How does a small protein grip a surface where oily side chains lie among charged ones and exposed backbone? It must cover the nonpolar patches while leaving polar groups either a partner or access to water. Here a 91-residue minibinder faces that problem on electron transfer flavoprotein subunit beta from Nitrospinota.

Target sequence: MKIIVCVKQTLDTAAKVEIKDGSVHAPGAARIMNPYDEFAVEEAKLIKDRHPETEILAISIGPNAEVLKSALAMGADRALHLCDPLFDSLEGLGIAHVLSKAIERESYDLILCGRQAVDWDRAQAGPALAVFLGIPCVSVVTRLEFSEDYKRATATRQIEGGSEILECPLPLLLTCQKGLNLPRLPSLKGIMAAKKKTVEVLTAADLQLASDFSQGFHFASAAELALPPAHESAHMVQGEAADQARELVALLRNKEKVV

Starting binder: GMRLRLERARIEDGILILDFTDEDGNPVTVRLDFSKSKRGRSMSWIELYAQQFAEVYEEAERLGDKEAMKRLKETFNKNLKRWVDEYERER

Backbone model:
């Protein structure tokens, strides 16, 4: 099995925080792995413990690679560092877009992400990444099992008032919730082995992203001009296209009955 | 076979709206209300994907990210073709 784990470095929660020029500044703060990402790394390692042929690739976007060295110490086999000044101003959607450009270059069966960054309340990078990759996503996962042939996964996710069980084809993206597992501390052997592994660095140019990439994610006034008029739906053409639309509706509704 | 190409997705008042063009360039709009399918059963993974797609597409549109919108549409249309082909084989 080939597993990708998306990890993010966050600020130490005990660090002194300042606001400068409308952005967060924390000089001297130690950076740590996002706590939810630890569940993702541990789940990949637990799968590898049962299936030793499993390869684990850790990916992170940001200015520093220290979180990737932690993921390697926890049992990841390879690491990719997405590092470019163009990435520094990105938010959840932009982060997911860049991650998808890197991940589409890899072979994978499963992508594991933390549910959300501790210091970012609005980020939904995991679900957005899955949509960019065109694969299913199950969020807030508390239990993961596989079919015997490893073509399908069964994920239990937390919902309001209980839990829900979904069976999905692979490849699949999951966001990991507290309770999925109990993350192990890195061993001394793991830390020493991780020091011998190299972290591959990819820039915006390596990912074939245009130099104006970050401007597209920040320009809200163009979105006003891009909004299609709601009235165009009233001009539906009769005939073959309407039949195709009815078939699409039937397809989406009939798939409700698969489970 | 399927000859529709997705141009935009959005959610209005809990209804998923998919705006397509046909092969002649004429608009075709599909509206899906999943609220009626929640009577004692879980949403299928395909329905969950379509809802998540619409949410992500709306955000890309709001931000004016033309490259993201193009890629999202291409990915959706590829998956839609695969799903239609699978459905037709099972009929």
């Amino acid at each position: 099995m080939k597993i990708i784990v998306c990890v993010k470095q966050t600020l130490d929660t005990a660090a002194k925080v300042e606001i400068k020029d409308g952005s967060v500044h924390a000089p001297g703060a130690a950076r740590i792995m996002n706590p939810y990402d630890e569940f993702a790394v541990e789940e990949a390692k637990l799968i590898k413990d049962r299936h030793p042929e499993t390869e684990i690739l850790a990916i992170s976007i940001g200015p520093n690679a220290e979180v990737l060295k932690s993921a390697l110490a926890m049992g990841a086999d390879r690491a990719l560092h997405l590092c470019d000044p163009l990435f520094d101003s990105l938010e959840g959607l932009g982060i997911a877009h860049v991650l998808s450009k890197a991940i589409e270059r890899e072979s994978y069966d499963l992508i594991l992400c933390g549910r959300q960054a501790v210091d970012w309340d609005r980020a939904q990078a995991g679900p957005a990444l899955a949509v960019f990759l065109g694969i299913p996503c199950v969020s807030v996962v508390t239990r993961l099992e596989f079919s015997e042939d490893y073509k399908r996964a069964t994920a239990t996710r937390q919902i309001e008032g209980g839990s829900e069980i979904l069976e999905c084809p692979l490849p699949l993206l999951l966001t990991c919730q507290k309770g999925l597992n109990l993350p192990r501390l890195p061993s001394l052997k793991g830390i020493m082995a991780a020091k011998k592994k190299t972290v591959e660095v990819l820039t915006a140019a390596d990912l074939q992203l245009a130099s104006d990439f970050s401007q597209g994610f920040h320009f809200a006034s163009a979105a006003e001009l891009a909004l299609p008029p709601a009235h165009e739906s009233a001009h539906m053409v009769q005939g073959e296209a309407a039949d195709q639309a009815r078939e699409l509706v039937a397809l989406l509704r009939n798939k409700e009955k698969v489970v | 076979g399927m000859r529709l190409r997705l141009e935009r997705a959005r959610i209005e008042d809990g209804i998923l709206i998919l705006d397509f063009t046909d092969e002649d360039g004429n608009p075709v709009t599909v509206r899906l209300d999943f609220s009626k399918s929640k009577r004692g059963r879980s949403m299928s993974w395909i329905e969950l994907y379509a809802q998540q797609f619409a949410e992500v597409y709306e955000e890309a549109e709001r931000l004016g990210d033309k490259e993201a919108m193009k890629r999202l549409k291409e990915t959706f249309n590829k998956n839609l073709k695969r799903w239609v082909d699978e459905y037709e084989r099972e009929r």

All structures and outcomes here are a model's predictions, and none is a laboratory measurement. Each step changes the parent sequence, meaning the best binder so far, and is compared with it. Residues belong to the binder unless marked as the target's.

## Step 1: R62K

Problem: R62, in the first helix, sits near the like-charged target R122. What does R62K do?

Solution: By the model, binding becomes less likely. The pose shifts and K62 only grazes target L225. Lysine keeps the positive charge, so it may offer little relief.

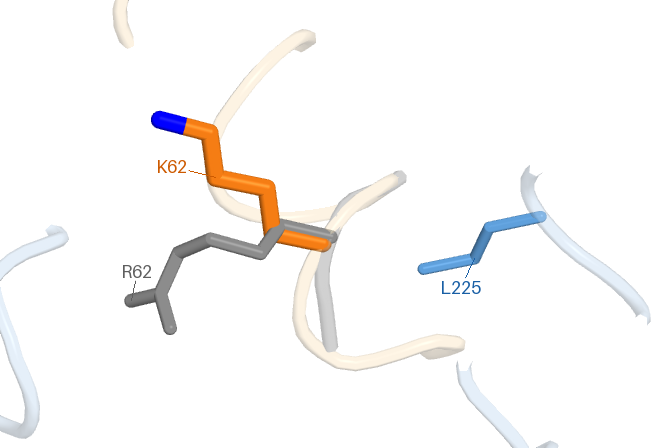
R62K near target L225, with the old binder overlaid on the new pose, the old side chain gray, the new one orange and the target blue. These views use one predicted model apiece and draw its polar contacts as dashes; the text goes by what most predictions agree on, which may be fewer bonds.

## Step 2: A50L

Problem: A50, in the first helix, has no lasting target contact. How does A50L fare?

Solution: The model finds it more likely to bind, and it becomes the parent sequence. L50 brushes target L248, and in a shifted pose T29 hydrogen-bonds to target H231 while V30 meets target L251. The larger side chain may help by reseating the binder.

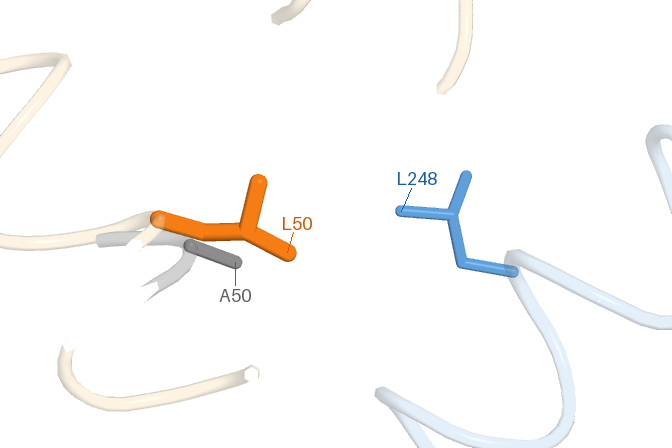
A50L beside target L248.

## Step 3: D65F

Problem: Loop residue D65 lightly touches target L93, G216 and F217. What follows from D65F?

Solution: Predicted binding is far less likely. The model cannot place the binder reliably, so no contacts explain why a ring fares poorly beside these nonpolar residues.

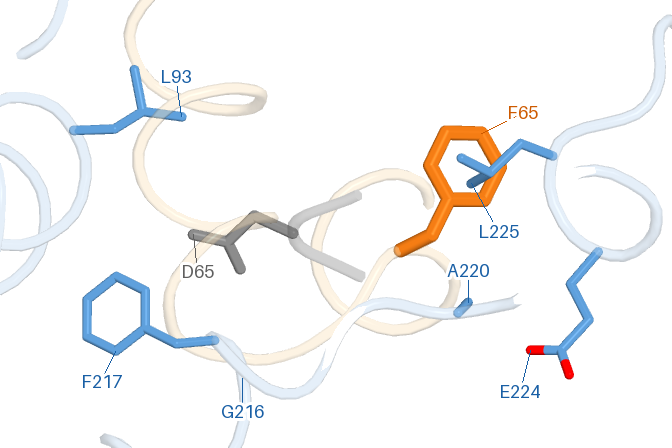
D65F overlaid on the parent pose, near target L93, G216 and F217.

## Step 4: S37Y, I46L, D65F

Problem: Loop residue S37 grazes target A241, I46 in the first helix rests on target A245, and D65 skims target L93 and F217. What if S37Y and I46L accompany D65F?

Solution: This variant is also far less likely to bind, by the model. Its placement is uncertain, and the changes' effects cannot be separated.

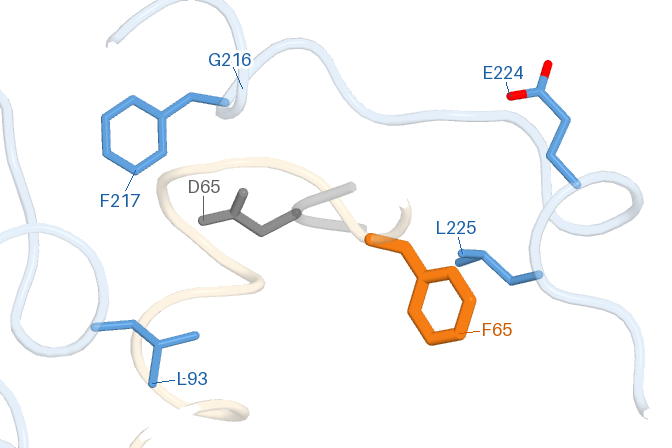
D65F on the parent pose, with target L93, F217 and L225.

## Step 5: S37Y, D65F

Problem: S37 and D65 make only those glancing contacts. How do S37Y and D65F behave with I46 left alone?

Solution: The model again rates binding far less likely and settles on no pose. I46L is therefore not needed for the drop.

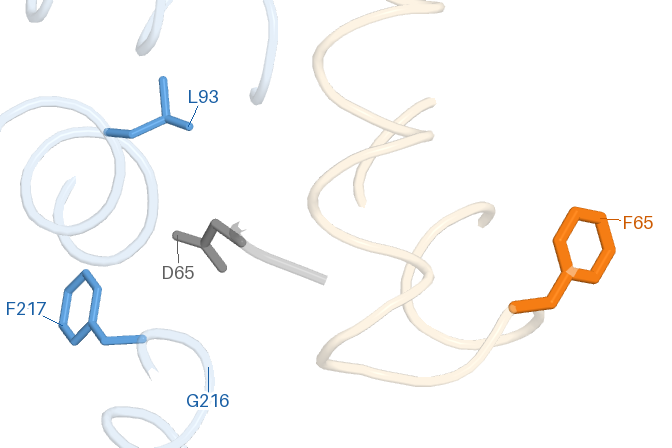
D65F superposed on the parent pose beside target L93, G216 and F217.

## Step 6: G1Y, R31W, L72W

Problem: Terminal G1 brushes target E256, and L72 in the second helix contacts target F132. R31, in the third strand, pairs its backbone with target H235 and V237 and leans on target M236. What comes of G1Y, R31W and L72W?

Solution: The predicted chance of binding falls sharply, and no dependable pose emerges. The bulky rings may crowd the interface, though none can be singled out.

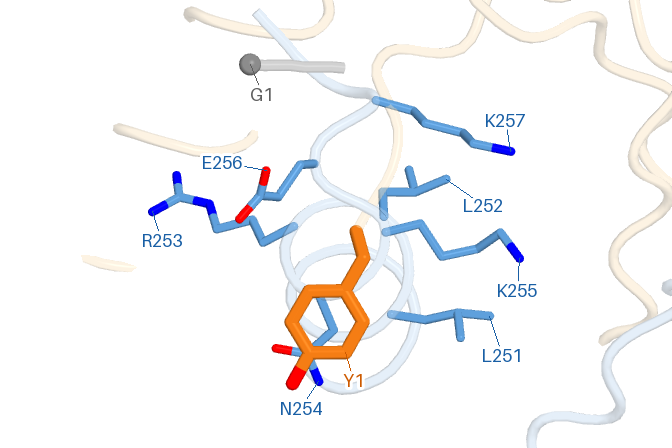
G1Y on the parent pose, near target R253, K255 and E256.

## Step 7: S37Y, Q51F, D65F

Problem: Q51, in the first helix, holds no steady target contact, while S37 and D65 touch lightly. What happens when Q51F joins S37Y and D65F?

Solution: Binding is more likely by the model, and all three changes carry forward. F65 nestles against target L93, H97 and F217, plausibly burying its ring, and Y37 grazes target E164. Only Q51F separates this variant from step 5, yet F51 has no steady target contact either. Its effect may be indirect, through the binder's fold.

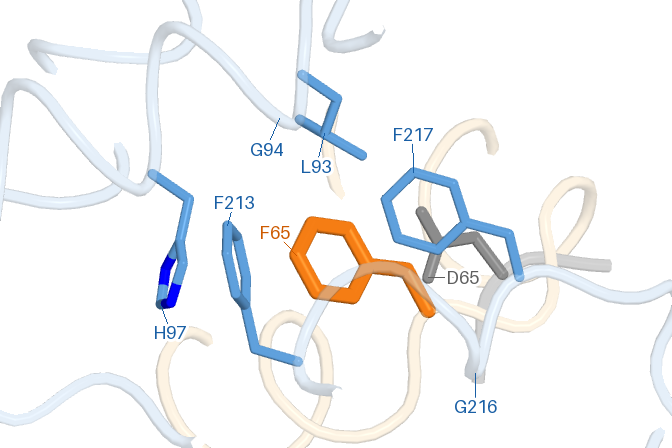
D65F among target L93, H97 and F217.

## Step 8: L32F, W45Y, Y87L

Problem: Strand residue L32 contacts target V237, Q244 and L248. In the helices, W45 covers target P136, C168 and P169, and Y87 meets target R246 and V249. What do L32F, W45Y and Y87L do?

Solution: They leave the binder less likely to bind in the model. Y45 and L87 keep the old partners, but the pose shifts, F32 moves toward target L251, and T29 loses its backbone bond to target H235. Extra bulk at position 32 may disturb strand pairing.

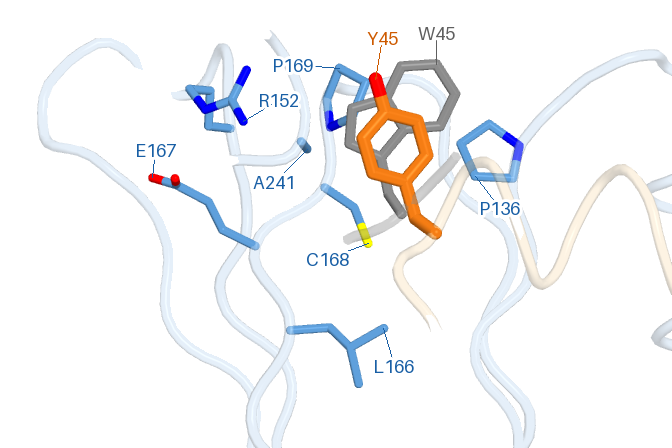
W45Y against target P136, C168 and P169.

## Step 9: M2D, M43H, F65W

Problem: In the loops, M2 contacts target K255, M43 skims target E164 and L166, and F65 lies against target L93, H97 and F217. How do M2D, M43H and F65W fare?

Solution: Modelled binding becomes far less likely, with no trustworthy placement. Tryptophan may be too large here, but either methionine change could also be responsible.

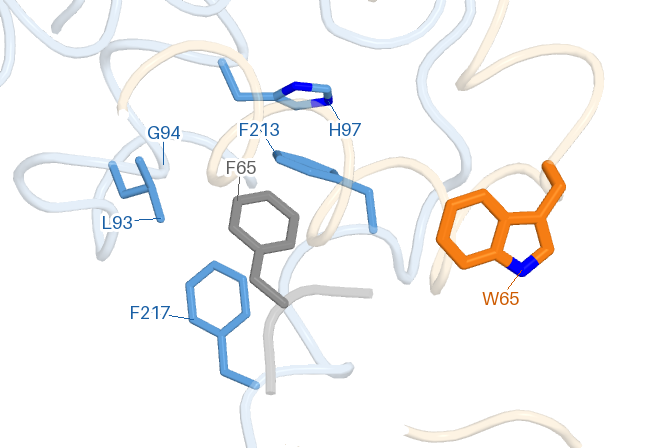
F65W on the parent pose, near target L93, H97 and F217.

## Step 10: Y37F, G64E, F65L

Problem: Y37 grazes target E164, loop residue G64 skims the target around G216, and F65 covers target L93, H97 and F217. What about Y37F, G64E and F65L?

Solution: The model judges this variant less likely to bind. F37 meets target A241 and E64 touches only lightly, while L65 retains just target F217. Leucine's smaller reach may contribute.

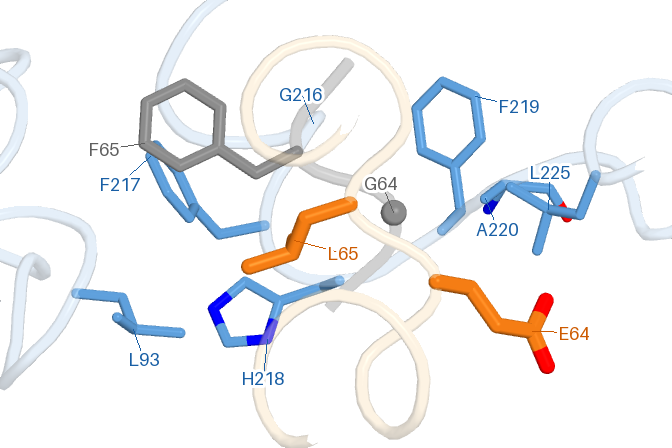
F65L and G64E near target L93, G216, F217 and A220.

## Step 11: Q52N

Problem: Q52, in the first helix, brushes target V131, C137 and S139. Does Q52N matter?

Solution: Binding is about equally likely by the model, and the parent sequence stays. N52 grazes target P127, V131 and C137, suggesting that either amide suits this loose contact.

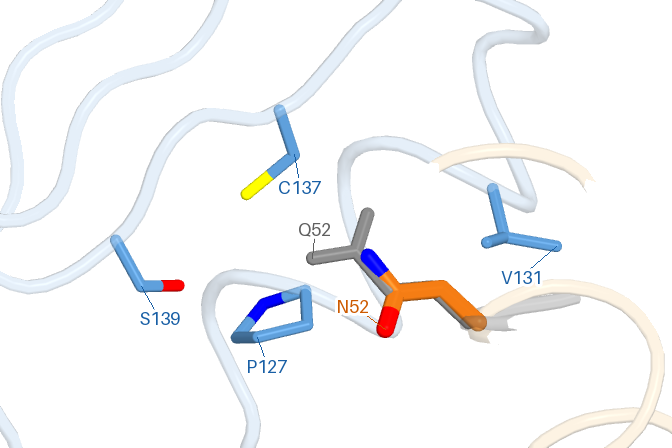
Q52N beside target P127, V131, C137 and S139.

## Step 12: I46L, Y49F

Problem: In the first helix, I46 just reaches target A245, and Y49 lies on target G134 and I135. What do I46L and Y49F bring?

Solution: The pair makes predicted binding more likely and enters the parent sequence. L46 settles against target A245, and F49 adds target V131. W83 hydrogen-bonds to the backbone of target G134, and E47 switches its bond from target A242 to Q244. Dropping the hydroxyl may suit this nonpolar patch, though neither change is tested alone.

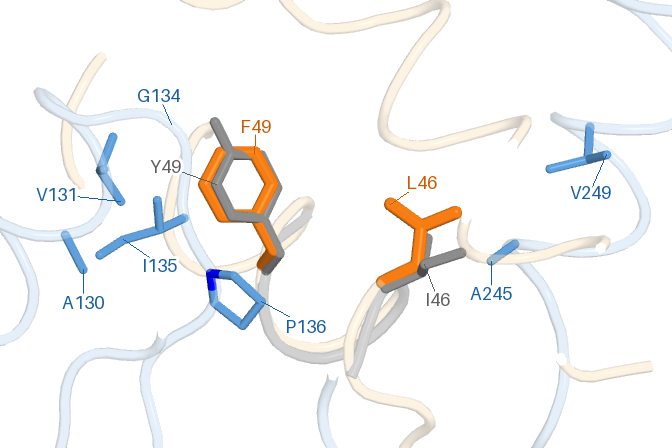
Y49F and I46L with target V131, G134, I135 and A245.

## Step 13: R31P, S42N

Problem: R31 pairs with the backbone of target H235 and V237, and loop residue S42 hydrogen-bonds to target E164. What follows from R31P and S42N?

Solution: By the model, the binder is far less likely to bind, and its position is unresolved. Proline lacks the backbone NH used in strand pairing, a plausible cause, although S42N may contribute.

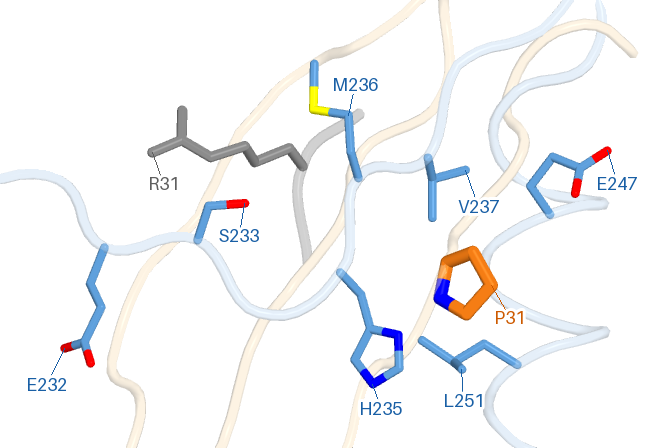
R31P on the parent pose, alongside target H235, M236 and V237.

## Step 14: L46D, R82Y

Problem: L46 rests on target A245, and R82 in the second helix hydrogen-bonds to the backbone of target G134. How do L46D and R82Y perform?

Solution: Binding is predicted to be less likely. Neither new residue keeps a steady target contact. Aspartate probably suits the nonpolar spot poorly, and tyrosine may not reproduce arginine's hydrogen-bond geometry.

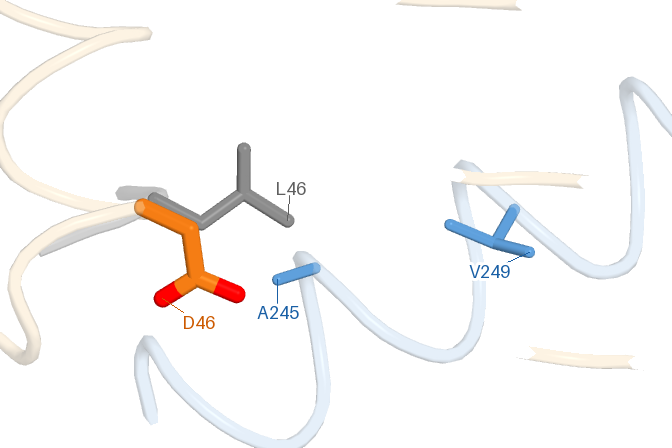
L46D near target A245 and V249.

## Step 15: R31E, Y87L

Problem: R31 lies on target M236 within the strand pairing, while Y87 hydrogen-bonds to target D243 and contacts target A245, R246 and V249. What do R31E and Y87L do?

Solution: The model finds binding far less likely and offers no reliable pose. L87 keeps its packing in step 8, which casts suspicion on the charge reversal at position 31 without isolating it.

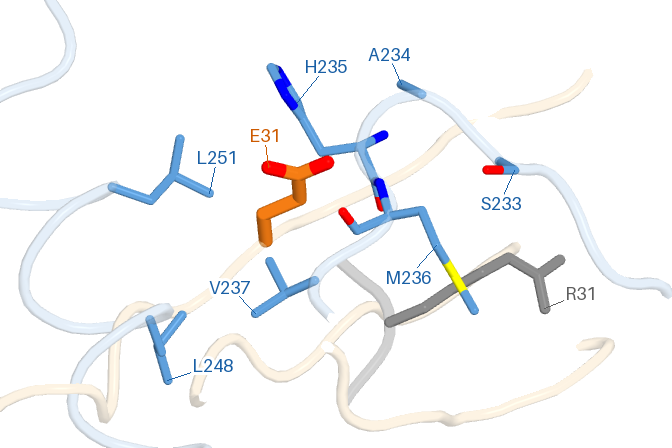
R31E on the parent pose, beside target H235, M236 and V237.

## Step 16: L32E, F53M

Problem: L32 sits against target V237 and L248, and F53 in the first helix against target V131. What results from L32E and F53M?

Solution: The variant is less likely to bind, by the model. M53 keeps its partner, but the pose shifts, E32 only grazes target R253, and T29 loses its backbone bond. The nonpolar patch probably disfavors a charge.

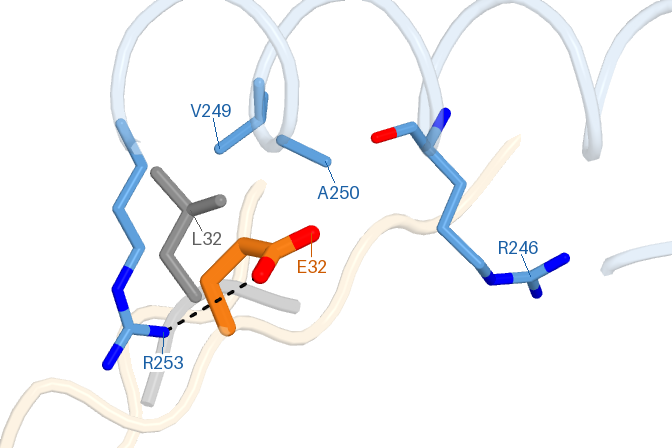
L32E near target V249 and R253, with the old binder overlaid on the new pose.

## Step 17: S42Y, V56K

Problem: S42 bonds to target E164, and V56 in the first helix touches target A128 and V131. How do S42Y and V56K fare?

Solution: Computed binding is far less likely, with no clear placement. A buried lysine charge or a crowded tyrosine could each be responsible.

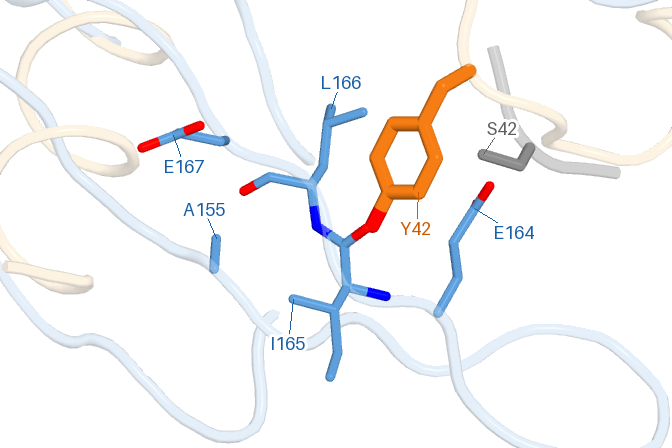
S42Y on the parent pose, near target E164 and L166.

## What this target wants

The best design overall comes from step 12 and carries S37Y, I46L, Y49F, A50L, Q51F and D65F. By the model, it is far more likely to bind than the start.

Final binder: GMRLRLERARIEDGILILDFTDEDGNPVTVRLDFSKYKRGRSMSWLELFLFQFAEVYEEAERLGFKEAMKRLKETFNKNLKRWVDEYERER

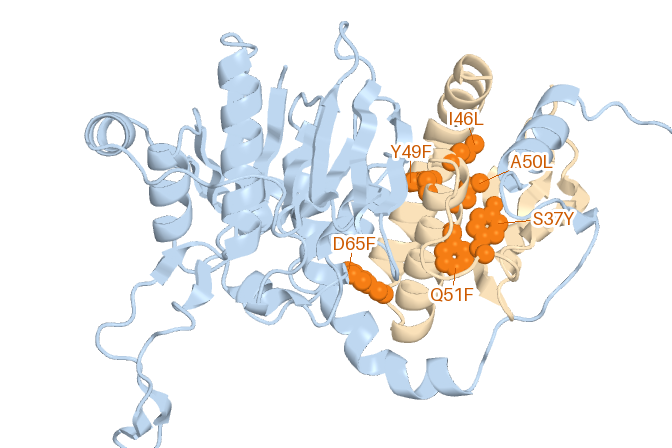
The final complex, with the target pale blue, the binder pale orange and side chains that differ from the start as orange spheres.

The predictions favor nonpolar side chains in two main areas: F49, F53, V56 and L72 around target V131, and V30, L32, L46 and L50 along target A245 and L248. W45 adds a ring over target P136 and P169. Phenylalanine at position 65 fits target L93, H97 and F217, but is favored only in designs that also carry F51.

The favored polar contacts include backbone pairing of T29 and R31 with the target strand at H235 to V237, and hydrogen bonds from S42, R82 and Y87 to target E164, G134 and D243, respectively.

The predictions argue against charges at positions 32, 46 and 56, replacing R31 or S42, and larger rings at 65 and 72. These cautions are inferences, since each rests on changes made in combination.